User: The target is a NifZ family protein from Desulfovibrio sp. X2.

Target sequence: MRFRENDTVRLTDAITARPSFGELDEVHLRRGQLGAVIDTLGDCGAYEVEFILQKPVFGTDGSLIDVGKFCVVTLKEHQIEPDYGSALGDESD

Starting nanobody: QVQLVESGGGLVRPGGSLRLSCAASGSIRYILELGWYRQAPGKQRELVARIIGIRYTNYADSVKGRFTISRDNAKNAVYLQMNSLKPEDTAVYYCNAVPYERGGVEYWGQGTQVTVSS

This is the structural model for those sequences.
């Protein structure tokens, strides 16, 4: 398998897909949208990839107001490519 | 359905470090939220650290810069690295998991005691 669990990947093209999990029936993902590999499906040559559709929202006191929206989508190798630009350090706090 | 077991607690002096582990009986790949909570005697349970999805993290203000949460899906484990421990960190620490799936039941461990004392 070209990609491993925890790899950051980019969509090679925009897609509309039904998530494997999550609360949404159908999601629209853009070209270049970043995701994280959470599983490899070697028998199918596919990957489970997590996308953040809406980031969590925190109050000024640090409390969680909204957990955000996350989904998991099954993608083939040709639908994703490496993301080399975000390997260093966390960007959030 | 998923059992969580915490370990790594103990007695440590102020300024010391501990690493808590949370072992899951099943795969955590499909768990949306993994977190550490703590409860001191006479106080309400409070968030310590949370990881949402595979990499989005959130910390209580009182532990920022000192504690680090991580998940290891291959080992089905969640960790809390605790540095620069203070007496105020004394509590029972609990692991928590919330699945991606709708209507998923939260899972809680039984807790591990952390005591920071001279």
């Amino acid at each position: 398998m070209r990609f491993r669990e925890n790899d950051t990947v980019r969509l090679t093209d925009a897609i509309t897909a039904r998530p494997s999990f999550g609360e949404l029936d159908e999601v629209h993902l853009r070209r270049g949208q970043l995701g994280a590999v959470i599983d490899t499906l070697g028998d199918c040559g596919a990957y489970e990839v997590e996308f953040i559709l809406q980031k969590p929202v925190f109050g000024t006191d640090g409390s969680l107001i909204d957990v955000g929206k996350f989904c998991v989508v099954t993608l083939k190798e040709h639908q994703i490519e490496p993301d080399y630009g975000s390997a260093l350090g966390d960007e959030s706090d | 359905q998923v059992q969580l077991v915490e370990s790594g607690g103990g007695l440590v002096r102020p300024g010391g470090s501990l690493r808590l582990s949370c072992a899951a009986s099943g795969s955590i790949r499909y768990i949306l939220e993994l977190g550490w909570y703590r409860q001191a005697p006479g106080k309400q349970r409070e968030l310590v650290a949370r990881i949402i999805g595979i990499r989005y993290t959130n910390y209580a203000d009182s532990v920022k810069g000192r504690f680090t949460i991580s998940r290891d899906n291959a080992k089905n484990a969640v960790y809390l690295q605790m540095n620069s421990l203070k007496p105020e960190d004394t509590a029972v620490y609990y692991c928590n998991a919330v699945p991606y799936e709708r209507g998923g039941v939260e899972y809680w461990g039984q807790g591990t005691q952390v005591t920071v004392s001279s």

Expert: Every structure and binding effect here comes from computational prediction, not measurement.

User: Numbering each chain sequentially, how does the binder mutation glycine 53 to valine affect the thermodynamic favourability of binding?

Expert: Predicted favourability goes down. Gly53, in CDR2, only grazes the target's Glu50 and Phe70. Valine yields no reliable binding arrangement, perhaps for lack of room.

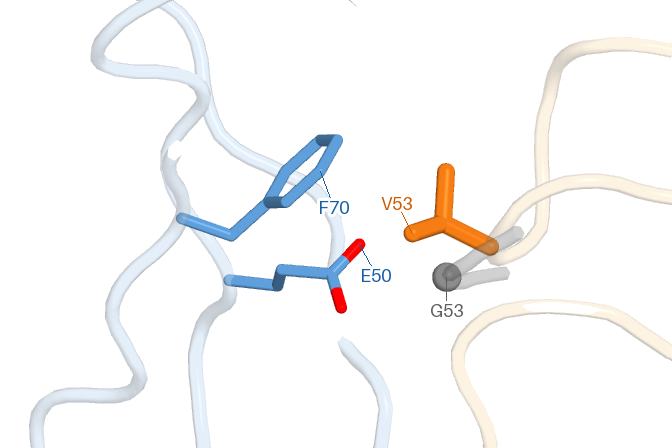
Glycine 53 (gray) to valine (orange), with target Glu50 and Phe70 (blue). In every panel, a dashed line is a polar contact in that particular model; the discussion ignores those that don't recur across predictions.

User: Could glycine 53 to asparagine cost the binder some grip?

Expert: Yes, the predicted grip loosens sharply, with no trustworthy placement. Even a polar side chain seems unwelcome beside target Glu50 and Phe70.

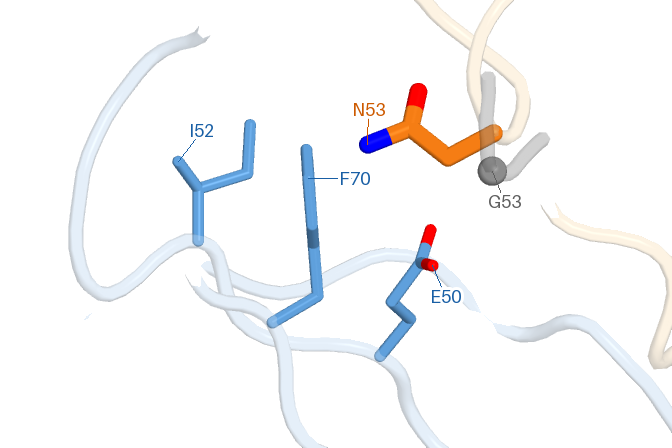
Glycine 53 to asparagine, with target Glu50, Ile52 and Phe70.

User: Would swapping the incumbent, our best design so far, for the tyrosine 100 to leucine variant improve our hit?

Expert: No, a predicted setback. Tyr100, in CDR3, hydrogen-bonds to target Glu50 and rests against Phe70 and Val72. Leucine's placement is uncertain, plausibly because it offers neither ring nor hydroxyl.

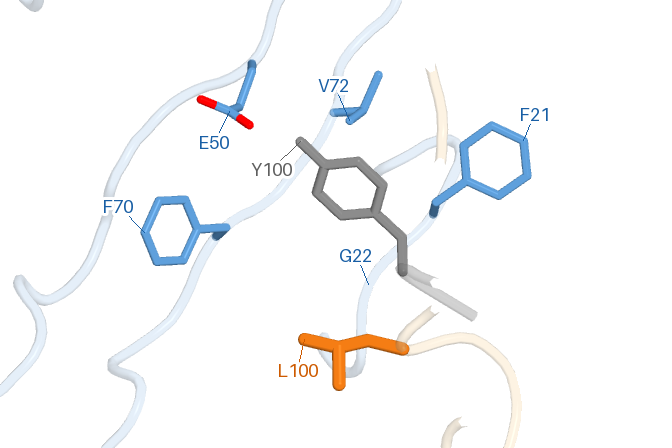
Tyrosine 100 to leucine, overlaid on the earlier pose, with target Glu50, Phe70 and Val72.

User: How does tyrosine 56 to methionine affect favourability?

Expert: It is essentially unaffected in the prediction. Tyr56, in CDR2, lies against target Pro56 and Phe58, while methionine meets target Pro56 and Ile52. Nearby contacts shift both ways, and another hydrophobic group apparently serves. The incumbent stays.

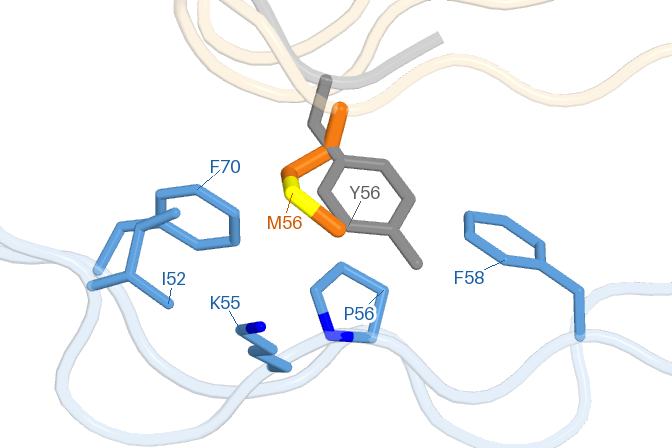
Tyrosine 56 to methionine, with target Ile52, Pro56 and Phe58.

User: Could glycine 53 to glutamate weaken the grip?

Expert: Yes, the modelled grip loosens greatly, and no dependable complex emerges. Glutamate would bring both bulk and a like charge toward target Glu50.

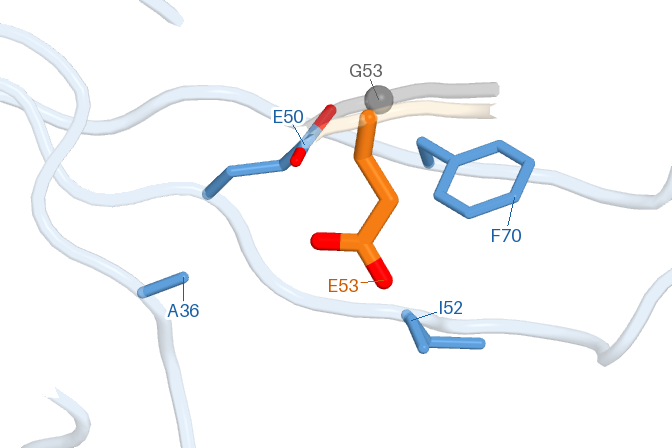
Glycine 53 to glutamate, with target Glu50 and Phe70.

User: Would combining arginine 55 to lysine, tyrosine 100 to isoleucine and arginine 102 to phenylalanine improve our hit?

Expert: No, a computed setback, with an uncertain pose. The original residues hydrogen-bond to target Thr8, engage Glu50 and Phe70, and touch Glu23, respectively. Losing Tyr100 is a suspect, given the leucine result, but this design cannot separate the mutations.

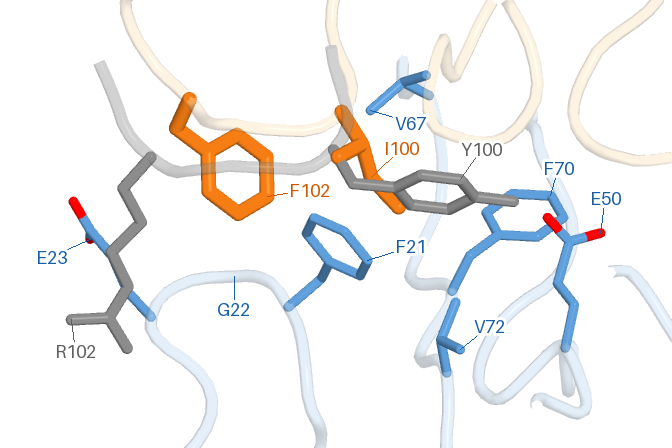
Tyrosine 100 to isoleucine and arginine 102 to phenylalanine, with target Glu23, Glu50 and Phe70.

User: What does asparagine 58 to glycine do to favourability?

Expert: Predicted favourability barely moves. Asn58, in CDR2, leans on target Phe58, which glycine merely brushes, so that contact seems to contribute little. The incumbent stays.

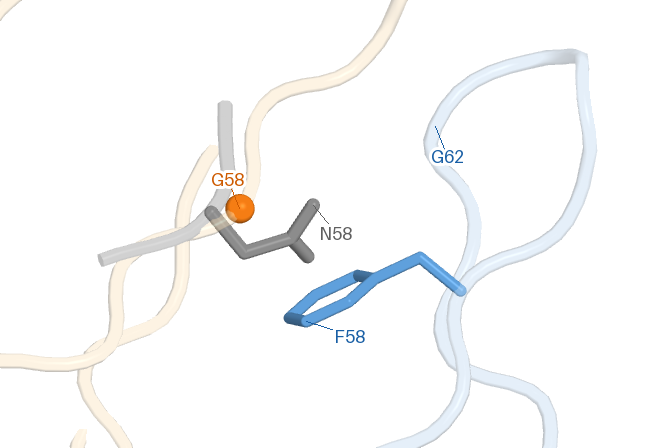
Asparagine 58 to glycine, with target Phe58 and Gly62.

User: Could leucine 32 to alanine cost some grip?

Expert: Yes, the predicted grip loosens. Leu32, in CDR1, sits against target Phe70. Alanine leaves the pose in doubt, probably being too short to cover that ring.

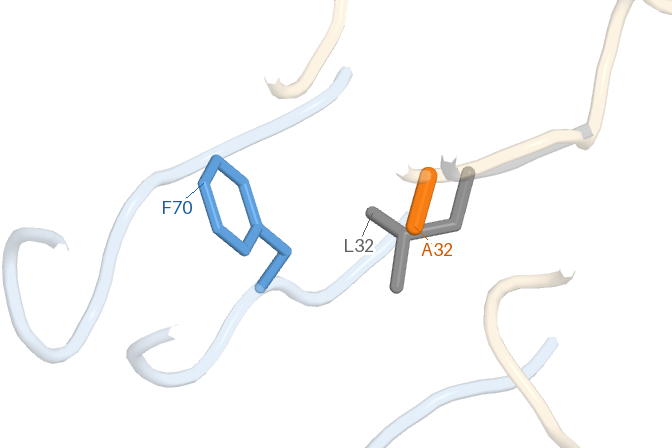
Leucine 32 to alanine, with target Phe70.

User: Would leucine 32 to isoleucine improve on the incumbent?

Expert: No, a predicted setback, without a convincing pose. Isoleucine matches leucine's size but branches nearer the backbone, suggesting that shape matters against target Phe70.

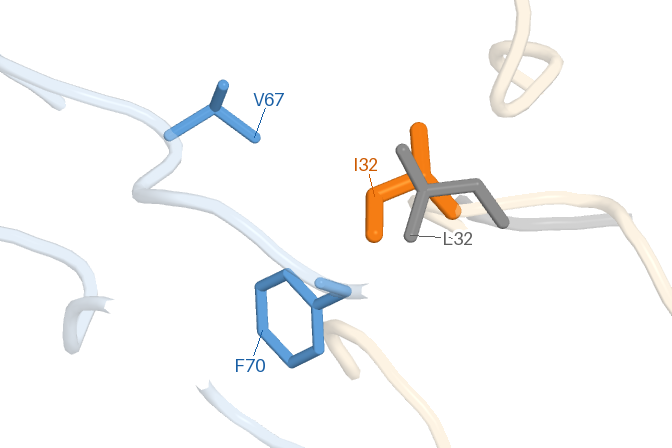
Leucine 32 to isoleucine, with target Val67 and Phe70.

User: How does favourability respond to glycine 53 to lysine?

Expert: It falls steeply in the prediction, with no reliable arrangement. Lysine could complement target Glu50, yet fares as badly as glutamate. Limited space, or a backbone shape that needs glycine, would explain every substitution here.

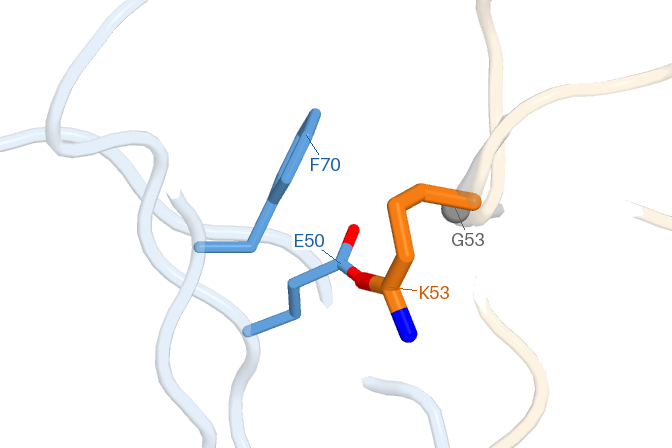
Glycine 53 to lysine, with target Glu50 and Phe70.

User: Could leucine 32 to valine loosen the binder's hold?

Expert: Yes, the modelled hold loosens and the placement is doubtful. Valine is short and branches early, so target Phe70 seems to need leucine's particular reach and shape.

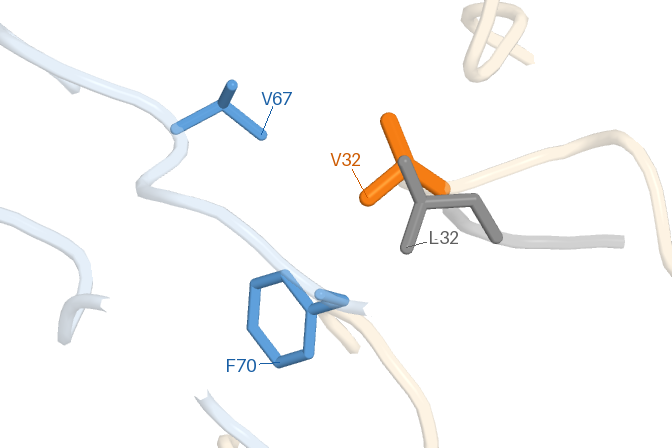
Leucine 32 to valine, with target Val67 and Phe70.

User: Would arginine 55 to lysine alone improve our hit?

Expert: No, the predicted change is lateral, and Arg55 stays. Lysine keeps this CDR2 position's hydrogen bond to target Thr8, adds one to the Asn6 backbone and touches Ala36. The earlier combined setback therefore probably came from the CDR3 mutations.

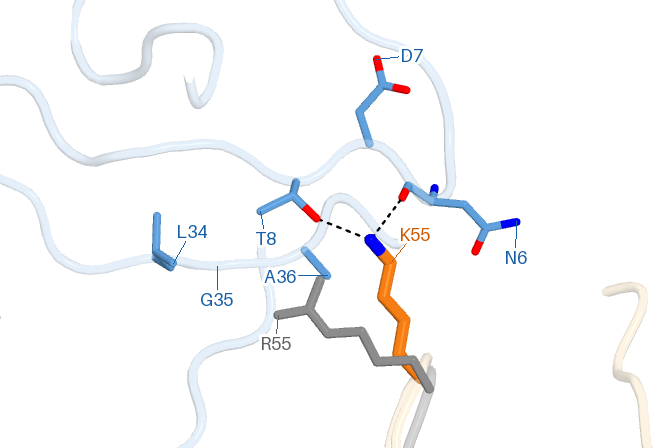
Arginine 55 to lysine, with target Asn6, Thr8 and Ala36.

User: How is favourability affected by glutamate 101 to isoleucine?

Expert: Computed favourability goes down. Glu101, in CDR3, touches target Phe21. Isoleucine might seem suited to that ring, but gives no credible pose, and the contacts don't explain why.

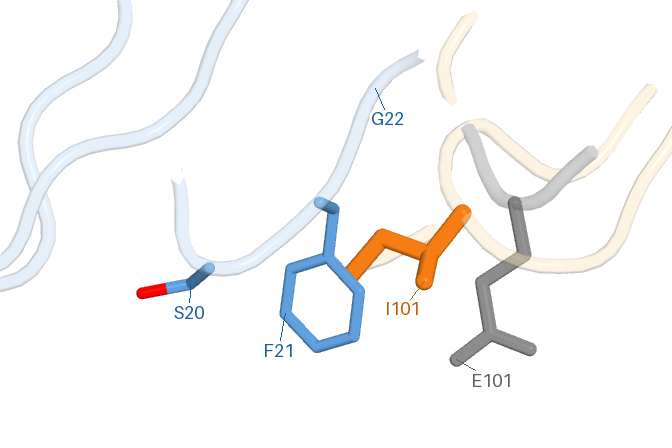
Glutamate 101 to isoleucine, overlaid on the earlier pose, with target Ser20, Phe21 and Gly22.

User: Could tyrosine 30 to phenylalanine, tyrosine 56 to phenylalanine and arginine 102 to lysine together cost some grip?

Expert: No, the predicted grip tightens, making this the incumbent. Phe30, in CDR1, keeps target Phe21 but loses Ile38 and the hydrogen bond to Asp39. Phe56 retains target Pro56 and Phe58, while Lys102 scarcely reaches Glu23. Binder Asn73, in the framework, gains hydrogen bonds with target Glu5 and Ile38. Neither hydroxyl appears essential, but no single mutation can take the credit.

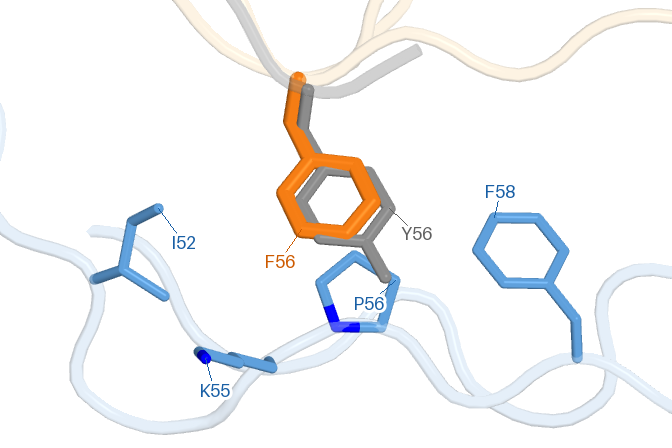
Tyrosine 56 to phenylalanine, with target Pro56 and Phe58.

User: Would arginine 55 to histidine improve on this incumbent?

Expert: No, a large predicted setback. Arg55 hydrogen-bonds to target Thr8 and the Asn6 backbone, whereas histidine rests against Leu88 instead. Binder Ile54 also loses its backbone hydrogen bond to target Glu50. Since lysine was tolerated, a long, positively charged donor seems important.

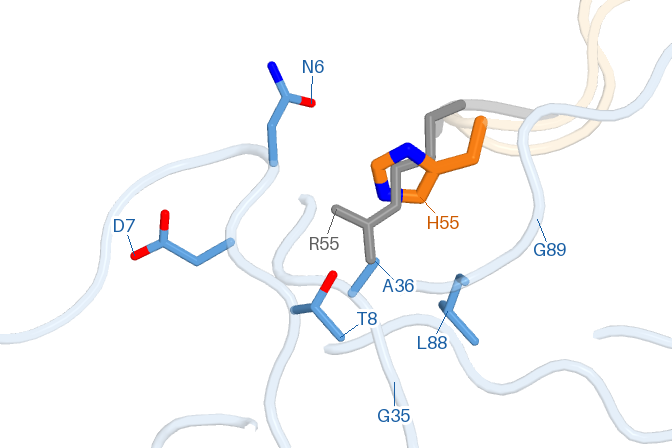
Arginine 55 to histidine, with target Asn6, Thr8 and Leu88.

User: How does arginine 50 to isoleucine affect favourability?

Expert: Predicted favourability goes up, and this becomes the incumbent. Arg50, in CDR2, touches target Leu64. Isoleucine meets target Phe58 instead, as binder Ile52 now does too. This hydrophobic loop plausibly prefers a nonpolar neighbour to a charge. Binder Asp72 also escapes a like-charge approach to target Glu5, although some framework hydrogen bonds go.

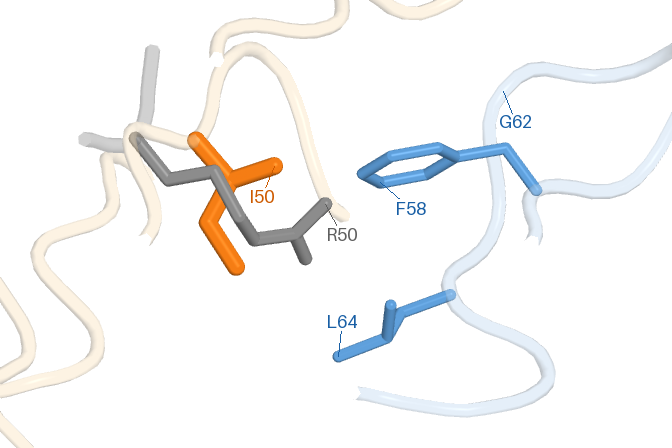
Arginine 50 to isoleucine, with target Phe58 and Leu64.

User: Could arginine 29 to tyrosine cost some grip?

Expert: No, the modelled grip stays about as before. Arg29, in CDR1, forms salt bridges with target Glu5 and Asp39. Tyrosine lies against Phe21 and Asp39, and that packing may offset the lost charge pairing. Arg29 stays.

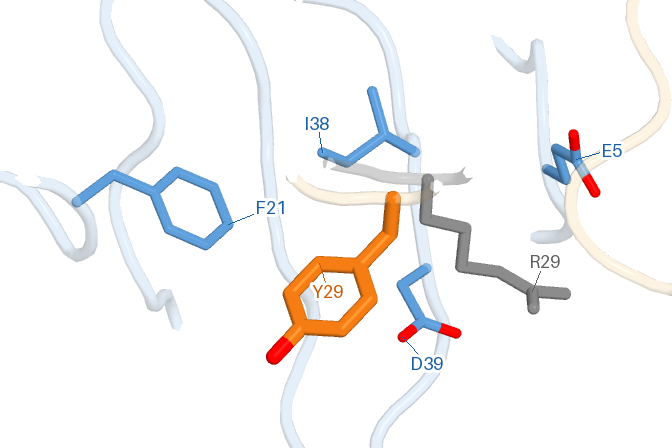
Arginine 29 to tyrosine, with target Glu5, Phe21 and Asp39.

User: Would tyrosine 59 to glutamine improve our hit?

Expert: Yes, a predicted improvement, and it is carried forward. Either residue at this CDR2 position only skims target Gly62, so direct contacts don't explain it. The effect may be indirect: binder Arg29 and Phe30 gain contact with target Ile38, and Phe30 with Glu48, while binder Ile52 leaves target Phe58.

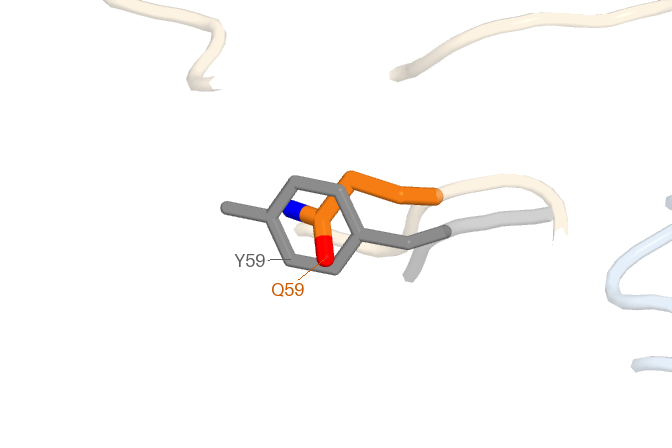
Tyrosine 59 to glutamine, with no target residue close enough to draw.

User: What happens to favourability with isoleucine 52 to valine?

Expert: It goes down in the prediction. Binder Ile52, in CDR2, spans target Pro56, Val67 and Phe70. The smaller valine loses Val67, probably leaving this hydrophobic patch underfilled.

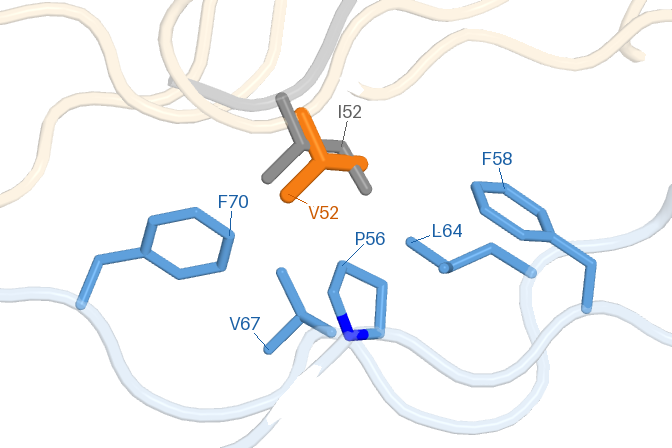
Isoleucine 52 to valine, with target Pro56, Val67 and Phe70.

User: Which design is best overall?

Expert: The one carrying Phe30, Ile50, Phe56, Gln59 and Lys102. It is predicted to bind far better than the start, with a confidently modelled interface.

Its sequence: QVQLVESGGGLVRPGGSLRLSCAASGSIRFILELGWYRQAPGKQRELVAIIIGIRFTNQADSVKGRFTISRDNAKNAVYLQMNSLKPEDTAVYYCNAVPYEKGGVEYWGQGTQVTVSS

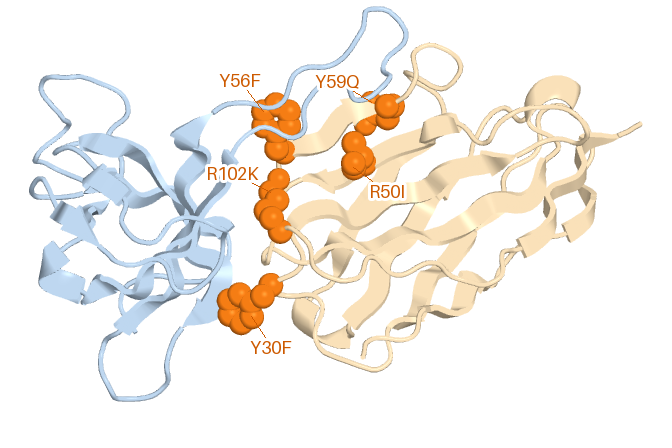
The final complex, with the target pale blue, the binder pale orange and mutated side chains as orange spheres.

User: What does this target want from a binder?

Expert: The predictions favor close hydrophobic cover of target Pro56, Phe58, Val67 and Phe70, supplied by leucine at binder position 32, isoleucines at 50 and 52, and a hydrophobic group at 56. They favor tyrosine at 100, whose ring meets target Phe70 and Val72 while it hydrogen-bonds to Glu50, and glycine at 53.

At the polar edge, binder position 55 does best with arginine or lysine reaching target Asn6 and Thr8. Binder Arg29 pairs with target Glu5 and Asp39, though tyrosine does about as well, and binder Phe30 covers target Phe21 and Ile38. Glutamine is favored over tyrosine at 59, for unclear reasons.

The predictions argue against adding a side chain at binder position 53, shrinking or reshaping Leu32, shortening Ile52, making position 100 aliphatic, or placing histidine at 55 or isoleucine at 101.